A tyrosine sits in a loop near the tail of hydroxyisourate hydrolase from Alicyclobacillus, offering a broad aromatic face to anything that docks there. This enzyme is our target, and the starting design is a 66-residue minibinder that meets it with two helices. Every structure and every change in binding here comes from computation, with nothing measured at the bench.

Target: MGDRDMMSGCITTHILDLAQGLPAGGIEVELWRLVPQREPYRVCKCRTGPDGRPPQPLSEGHAIETGEYEIVLHTKAYYAATGGLFSAETIFPVARVRFHINDPSQHYHIPVLITPSSFTAYRGS

Starting binder: SRELREEREKIERALANLRRVERNLKEALEEAGSREEREQALHALRAVESHIDLYERELRAVEAQQ

Folding the sequences together gives this model.
Amino acid sequence: MGDRDMMSGCITTHILDLAQGLPAGGIEVELWRLVPQREPYRVCKCRTGPDGRPPQPLSEGHAIETGEYEIVLHTKAYYAATGGLFSAETIFPVARVRFHINDPSQHYHIPVLITPSSFTAYRGS
Amino acid sequence: SRELREEREKIERALANLRRVERNLKEALEEAGSREEREQALHALRAVESHIDLYERELRAVEAQQ
């Protein structure tokens, strides 16, 4: 319980499917840590629940560091699974959202809005 | 018909979701800590508002068929 009061920051996301106006349930999400001059490593690989959210913060079990991270969303596979209607419209196998953490004690909520042909990310509250 | 009611309900759920995200984006714009964060939130907001307009047009079309 004291860890929550002194907890370092975390990285969370929420995926909305703009093409259907629904949370993107069941999309595969990865979080990667990118360190200059070293191999990047994967912090997390999971699927969103029906509400479009990972079941835990993407950074669970990982002490956040200053530097670069990347969220990878398997958007083409998601749209292929949800109806097939959109799969022929995308040439992007994944969506990659690179962002920089300046203060590792903060909560970084990074919602992503997706369509078969585009994505947009922003820092939420 | 049953199909039209179900279609209307899907559109209404989509609009509710999009309007919630729109509110969150307007808050993100107000709380943005940098120019880059503000620009990202504004870009996302424009995308959401465009889709709201699309769904509102679809809703009117479905309602006109009832």
């Amino acid at each position: 319980m004291g860890d929550r009061d002194m907890m370092s920051g975390c990285i969370t996301t929420h995926i909305l499917d703009l093409a259907q106006g629904l949370p993107a349930g069941g999309i595969e999400v990865e979080l990667w840590r990118l360190v200059p001059q070293r191999e990047p490593y994967r912090v997390c690989k999971c699927r969103t629940g029906p509400d479009g959210r990972p079941p835990q913060p993407l950074s669970e079990g990982h002490a956040i560091e200053t530097g670069e991270y990347e969220i990878v969303l398997h958007t083409k596979a998601y749209y292929a699974a949800t109806g097939g209607l959109f799969s022929a419209e995308t040439i992007f196998p994944v969506a990659r959202v690179r962002f920089h953490i300046n203060d590792p004690s903060q909560h970084y909520h990074i919602p992503v809005l997706i369509t078969p042909s585009s994505f947009t990310a922003y820092r939420g509250s | 018909s049953r199909e039209l009611r179900e279609e209307r309900e899907k559109i209404e759920r989509a609009l509710a979701n999009l309007r919630r995200v729109e509110r969150n984006l307007k808050e993100a714009l107000e709380e943005a800590g940098s120019r880059e964060e503000r620009e990202q939130a504004l870009h996302a907001l424009r995308a959401v508002e465009s889709h709201i307009d699309l769904y509102e047009r679809e809703l009117r079309a479905v309602e006109a068929q009832q």

That tyrosine is the target's Tyr122, followed by Arg123, Gly124 and Ser125. The site also includes the stretch from the target's Leu16 to Pro23, which mixes greasy side chains with accessible backbone. A script picks the swaps, always in the binder, and each round builds on and is compared with the best design so far.

## Round 1: Ala41Arg and Tyr55Met

With Ala41Arg and Tyr55Met, the binder is predicted to bind much worse. On the second helix, Ala41 only grazes the target's Tyr122, while Tyr55 hydrogen-bonds to the backbone of the target's Ala19, Gln20 and Gly21. Methionine cannot replace those bonds, and arginine adds bulk, but the variant has no reliable docked position to show which matters.

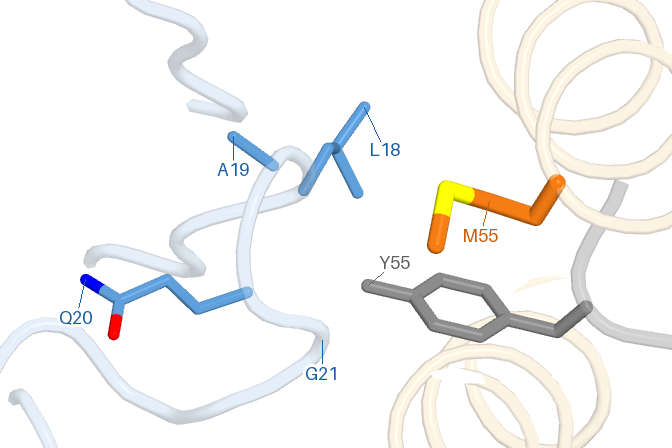
Tyr55Met near the target's Leu18 to Gly21, with the old side chain gray, the new one orange and target residues blue. Each close-up shows one of several predicted models, with close polar atoms joined by dashes; some don't hold up in repeat predictions, and the text doesn't count them.

## Round 2: Arg13Gln

Arg13Gln alone makes predicted binding much worse. Arg13, on the first helix, merely brushes the target's Gly21, yet with glutamine the binder cannot be placed with confidence. So faint a contact does not explain the loss.

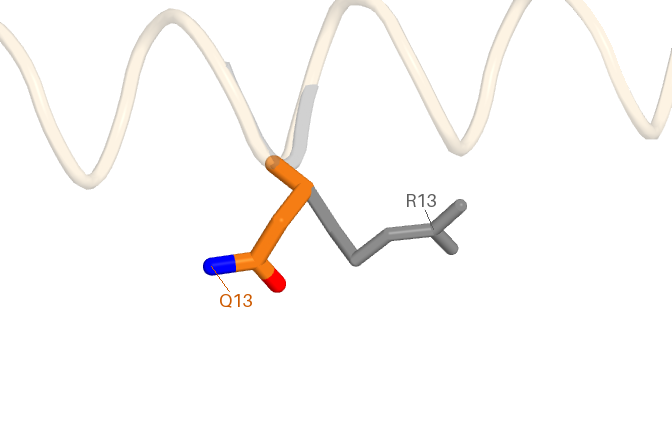
Arg13Gln laid onto the earlier pose, with no target residue close enough to draw.

## Round 3: Glu37Gln and Gln40Trp

The pair Glu37Gln and Gln40Trp is predicted to bind far worse. On the second helix, Glu37 forms a salt bridge with the target's Arg123, and Gln40 rests against its Tyr122. No dependable pose remains; the lost charge, the bulky tryptophan or both could be responsible.

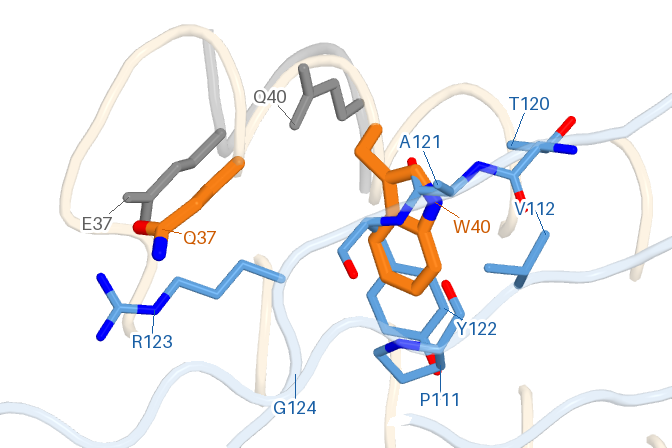
Gln40Trp and Glu37Gln laid onto the earlier pose, near target residues including Tyr122 and Arg123.

## Round 4: Asn17Tyr and Val21Asp

Combining Asn17Tyr with Val21Asp gives much worse predicted binding. In the starting design's first helix, Asn17 hydrogen-bonds to the backbone of the target's Gly21, and Val21 leans on its Leu16. Pressing a charged aspartate against leucine is plausibly costly, though without a trustworthy pose the swaps cannot be separated.

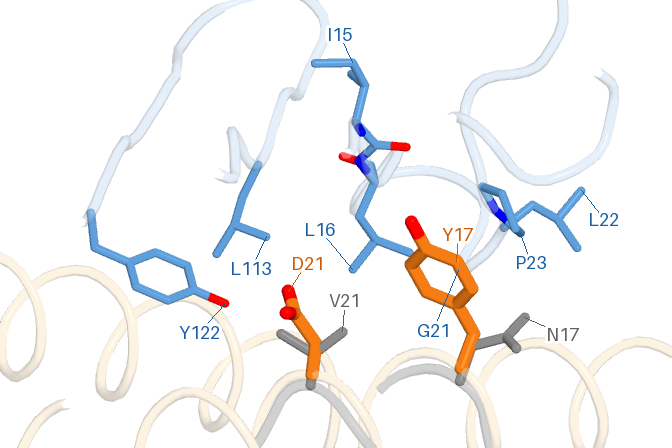
Asn17Tyr and Val21Asp laid onto the earlier pose, near target residues including Leu16, Gly21 and Pro23.

## Round 5: Tyr55Lys

Tyr55Lys is predicted to bind better, and it carries forward. Lysine gives up tyrosine's backbone hydrogen bonds and only skims the target's Ala19 and Gln20, while the binder's Leu18 gains contact with the target's Gly21. Perhaps removing the ring lets the first helix settle closer. Evidently those hydrogen bonds are dispensable.

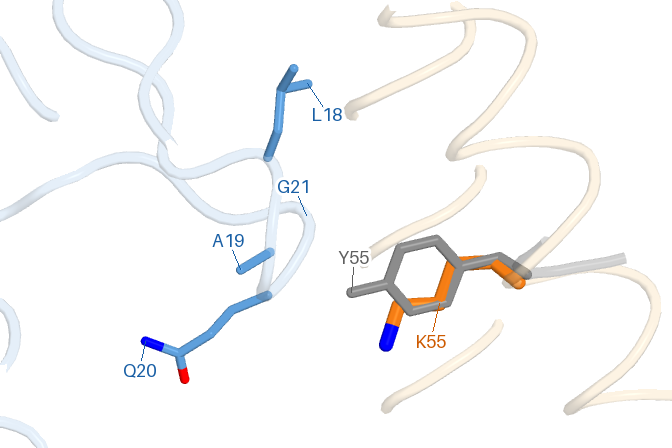
Tyr55Lys beside the target's Leu18, Ala19, Gln20 and Gly21.

## Round 6: His51Tyr

His51Tyr leaves predicted binding about the same. His51, on the second helix, lies against the target's Leu18; tyrosine does too, and also reaches its Thr115. Either ring seems adequate, and histidine stays.

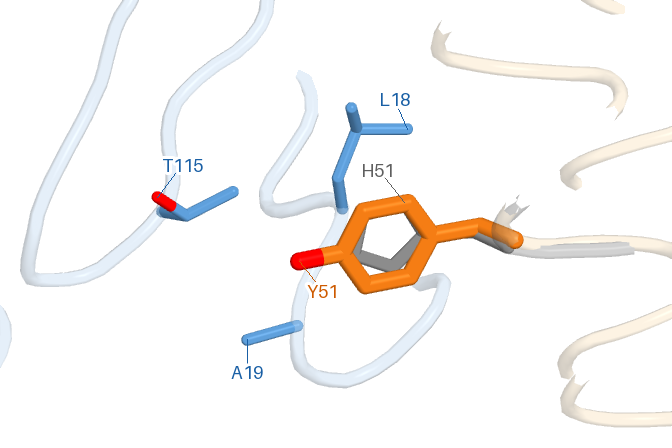
His51Tyr beside the target's Leu18, Ala19 and Thr115.

## Round 7: Asn24Asp and Leu25Gln

Asn24Asp together with Leu25Gln is predicted to bind much worse. On the first helix, Leu25 sits against the target's Tyr122, which Asn24 lightly touches. The binder now docks differently, and neither new residue holds a steady contact. The aromatic ring probably favors a greasy neighbor over these polar replacements.

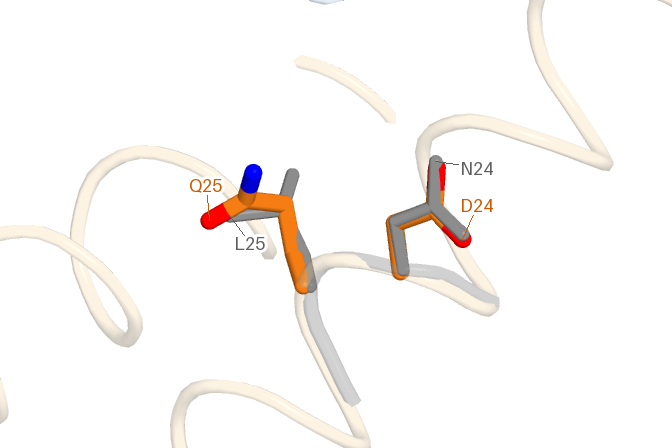
Leu25Gln and Asn24Asp, with the old binder laid onto the new pose and no target residue close enough to draw.

## Round 8: Leu25Ile and Glu27Arg

Leu25Ile and Glu27Arg yield a design predicted to bind better, so both are kept. Isoleucine preserves the hydrophobic contact with the target's Tyr122 in a different shape. Glu27 had no lasting target contact, whereas arginine just reaches the target's Ser125. These small differences do not reveal which swap helps.

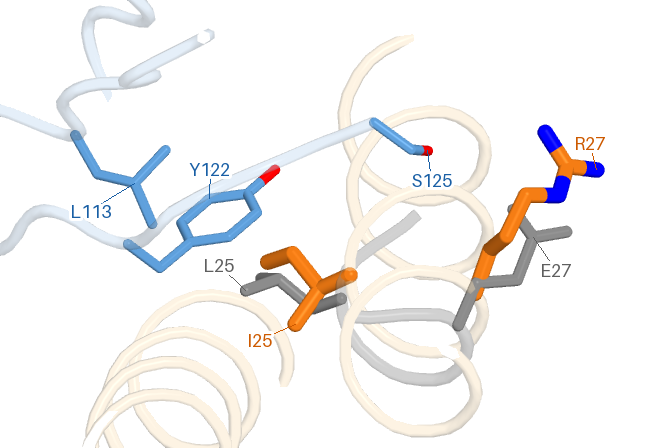
Leu25Ile and Glu27Arg with the target's Leu113, Tyr122 and Ser125.

## Round 9: Asn17Phe and Ser50His

With Asn17Phe and Ser50His, the design is predicted to bind better, and both swaps join the best design so far. Phenylalanine trades asparagine's backbone hydrogen bond for packing across the target's Leu16, Gly21, Leu22 and Pro23, a largely nonpolar surface suited to a flat ring. The binder's Leu18 and Val48 also gain contact with the target's Leu18.

Position 50, on the second helix, makes no steady target contact before or after. Phenylalanine is therefore the likelier contributor, though it is not tested alone.

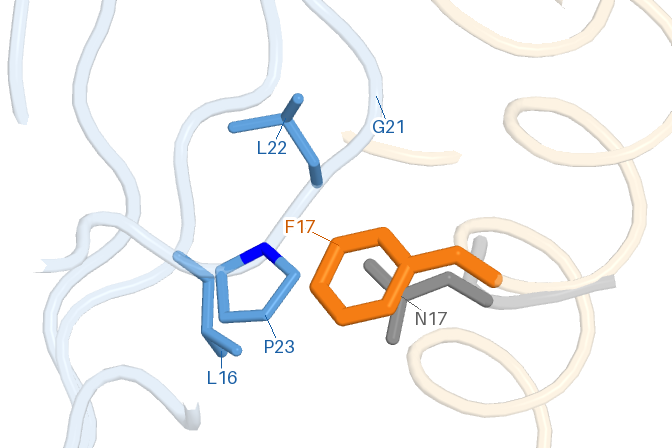
Asn17Phe against the target's Leu16, Gly21, Leu22 and Pro23.

## Round 10: Phe17Tyr and Glu37Tyr

Predicted binding is worse with Phe17Tyr and Glu37Tyr. Tyr17 covers the same patch as phenylalanine. Tyr37 still lies against the target's Arg123, but a hydrogen bond replaces the salt bridge, and the binder's Val48 loses the target's Leu18. The missing charge pair is a reasonable suspect, although the added hydroxyl at 17 may also cost something.

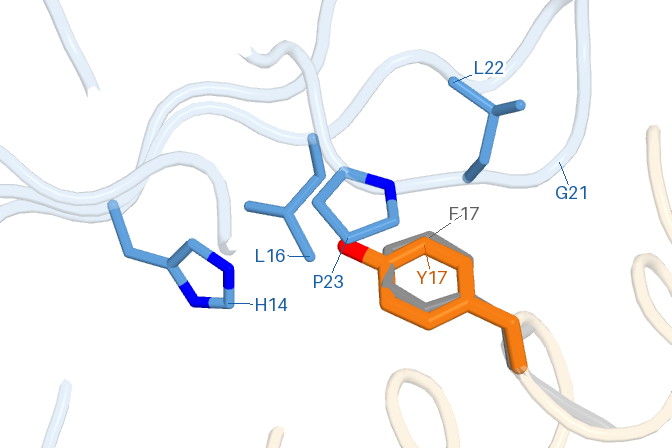
Phe17Tyr with the target's His14, Leu16, Gly21, Leu22 and Pro23.

## Round 11: Phe17Met and Lys55Met

The variant carrying Phe17Met and Lys55Met is predicted to bind worse. Met17 keeps the target's Gly21, Leu22 and Pro23 but misses its Leu16, while Met55, like lysine, only skims the area around its Gln20. The binder's Val48 again loses the target's Leu18. A slender chain may cover this patch less well than a ring.

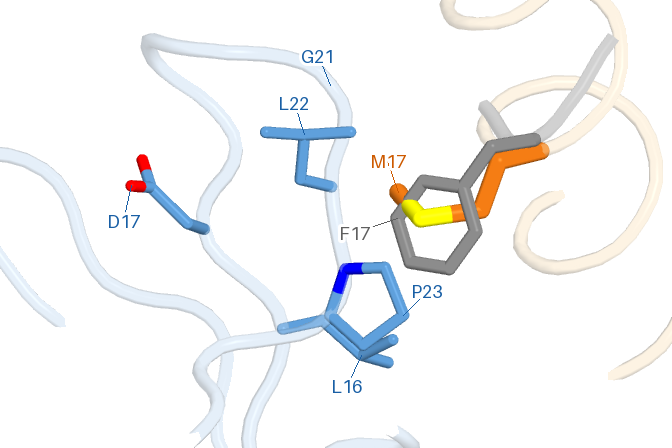
Phe17Met with the target's Leu16, Asp17, Gly21, Leu22 and Pro23.

## Round 12: Ala14Leu and His51Val

Ala14Leu plus His51Val is predicted to bind far worse. Ala14, on the first helix, fits against the target's Gly21; leucine also reaches its Gln20, but the binder's Leu18 loses contact with that glycine, suggesting that the extra bulk props the helix away. Val51 still touches the target's Leu18, without the backbone hydrogen bond that His51 makes there by this stage.

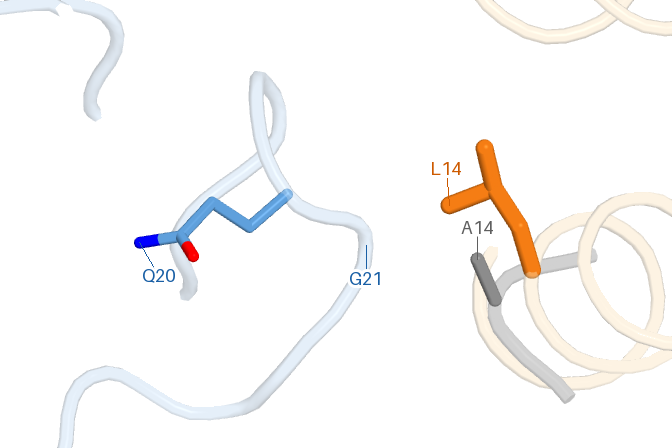
Ala14Leu beside the target's Gln20 and Gly21.

## Round 13: Val21Trp and Glu37Thr

Swapping in Val21Trp and Glu37Thr makes predicted binding worse. Tryptophan extends valine's contact with the target's Leu16 to its His14, Pro111, Leu113 and Tyr122, while threonine lets go of its Arg123. The binder's Leu18 shifts from the target's Leu18 to Leu16, and the binder's Val48 loses its hold too. The broader reach apparently fails to offset these losses.

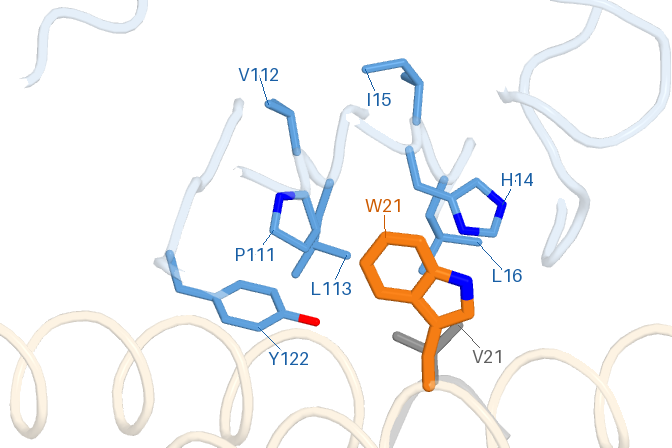
Val21Trp among target residues including His14, Leu16, Pro111, Leu113 and Tyr122.

## Round 14: Glu6Ile and His51Tyr

Glu6Ile with His51Tyr makes no real difference to predicted binding, and neither is kept. Position 6, early in the first helix, has no steady target contact either way. Tyr51 meets the target's Leu18, Ala19 and Thr115 but drops histidine's backbone hydrogen bond, so that bond seems replaceable by a ring's packing.

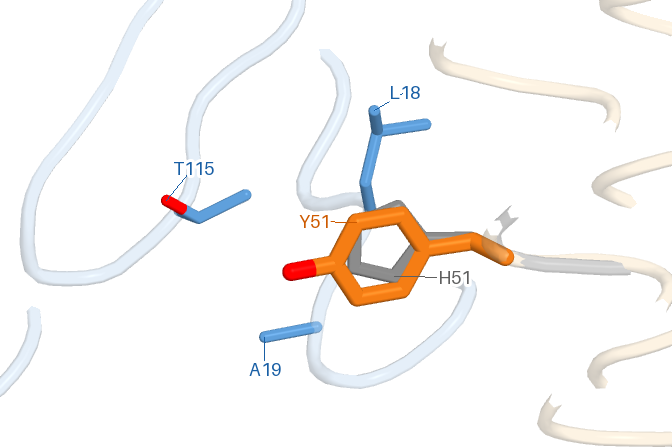
His51Tyr with the target's Leu18, Ala19 and Thr115.

## Round 15: Ala44Ile and Ala47Leu

Much worse binding is predicted for Ala44Ile and Ala47Leu. On the second helix, Ala44 nestles against the target's Tyr122, and Ala47 grazes its Leu18 and Thr120. Ile44 keeps the tyrosine, Leu47 presses on the leucine, and both reach the target's Leu113.

Elsewhere, the binder's Lys55 gains contacts with the target's Ala19 and Gln20, but the binder's Leu18, Ala28 and Glu31 lose the target's Leu18, Tyr122 and Ser125, respectively. The larger side chains seem to lever the first helix away.

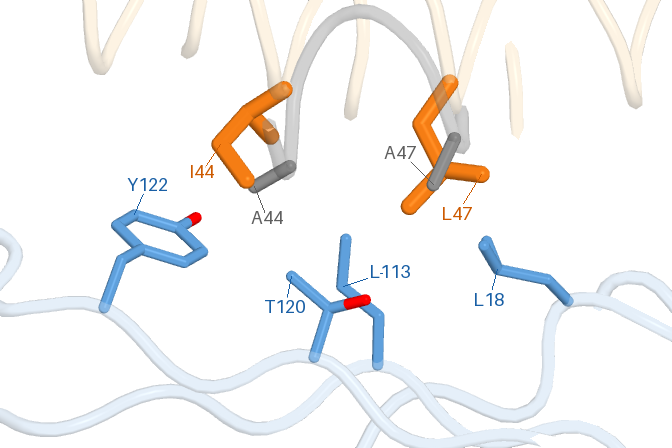
Ala44Ile and Ala47Leu with the target's Leu18, Leu113, Thr120 and Tyr122.

## Round 16: Phe17Asn and Glu37Asp

Phe17Asn and Glu37Asp are together predicted to bind worse. Asparagine regains its hydrogen bond to the target's Gly21 but surrenders the ring's packing. Aspartate still touches the target's Arg123 yet forms no salt bridge, probably because it is shorter. The binder's Val48 also parts from the target's Leu18.

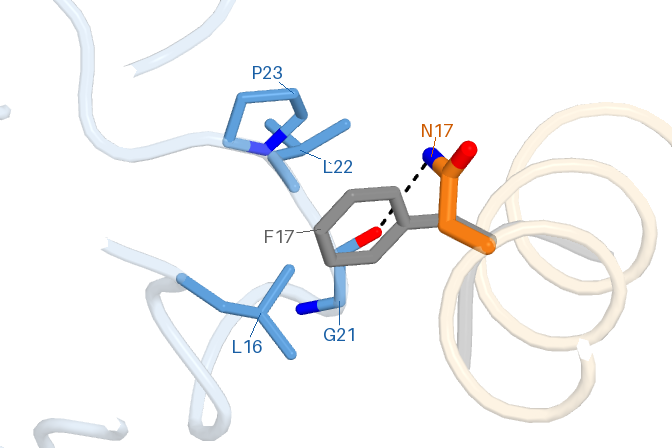
Phe17Asn beside the target's Leu16, Gly21, Leu22 and Pro23.

## Round 17: Arg13Val and Ala44Leu

With Arg13Val and Ala44Leu, predicted binding is far worse. No credible pose emerges. Leucine may crowd the target's Tyr122 where alanine fits, but replacing Arg13, despite its faint contact with the target's Gly21, was damaging by itself in round 2.

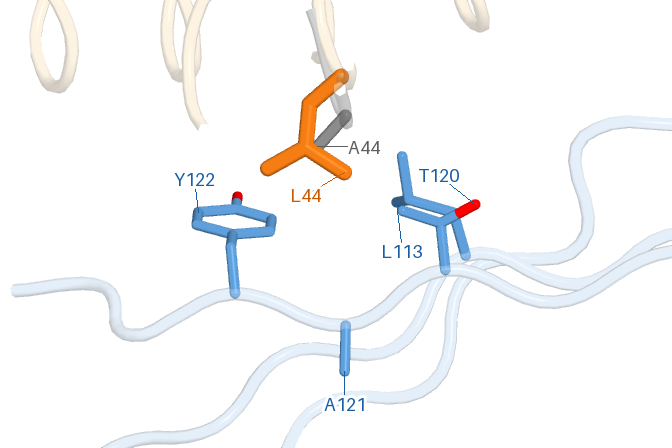
Ala44Leu near the target's Leu113, Thr120, Ala121 and Tyr122.

## Round 18: Leu18Pro and Glu37Lys

Leu18Pro paired with Glu37Lys is predicted to bind much worse. The binder's Leu18 normally touches the target's Leu18 and Gly21, and proline tends to disrupt helices. Lysine puts a positive charge where glutamate paired with the target's Arg123. Either could explain why no reliable pose is found.

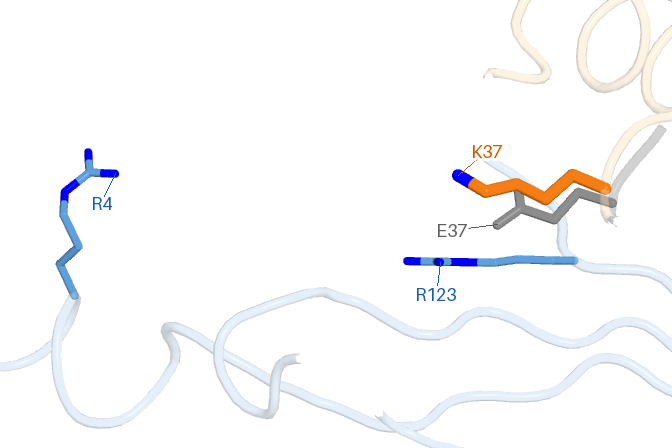
Glu37Lys with the target's Arg4 and Arg123.

## What this target wants

The best design overall comes from round 9 and carries Asn17Phe, Leu25Ile, Glu27Arg, Ser50His and Tyr55Lys. It is predicted to bind far better than the start, with a confidently modelled interface.

Final binder: SRELREEREKIERALAFLRRVERNIKRALEEAGSREEREQALHALRAVEHHIDLKERELRAVEAQQ

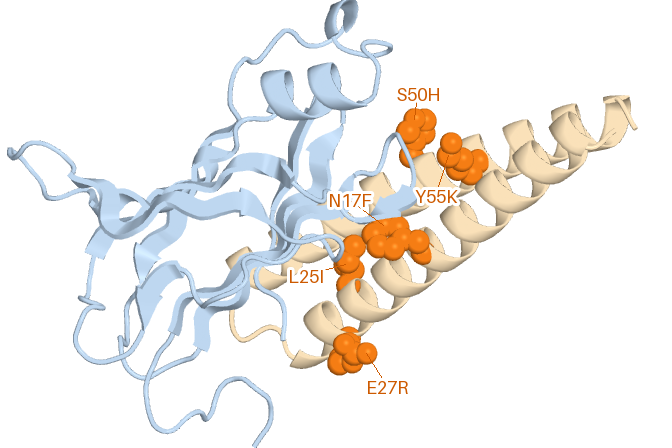
The final complex, with the target pale blue, the binder pale orange and side chains changed from the start as orange spheres.

The predictions favor nonpolar cover for the target's Leu16 to Pro23 stretch: the binder's Phe17, supported by Leu18, Val21 and Val48, with small Ala14 against the target's glycine. Histidine or tyrosine serves at binder position 51, and lysine is preferred to tyrosine at 55.

Around the target's Tyr122, they favor a hydrophobic residue at binder position 25, alongside Ala28, Gln40 and Ala44. The binder's Glu31 hydrogen-bonds to the target's Ser125, and Glu37 supplies both charge and reach for its Arg123. Every variant replacing Glu37 fares worse, though each carries a second swap.

The predictions argue against extra bulk at binder positions 14, 44 and 47, polar residues at 21 and 25, and proline within a helix, all on the evidence of paired swaps. They also favor leaving the binder's Arg13 alone, even though its contacts do not say why.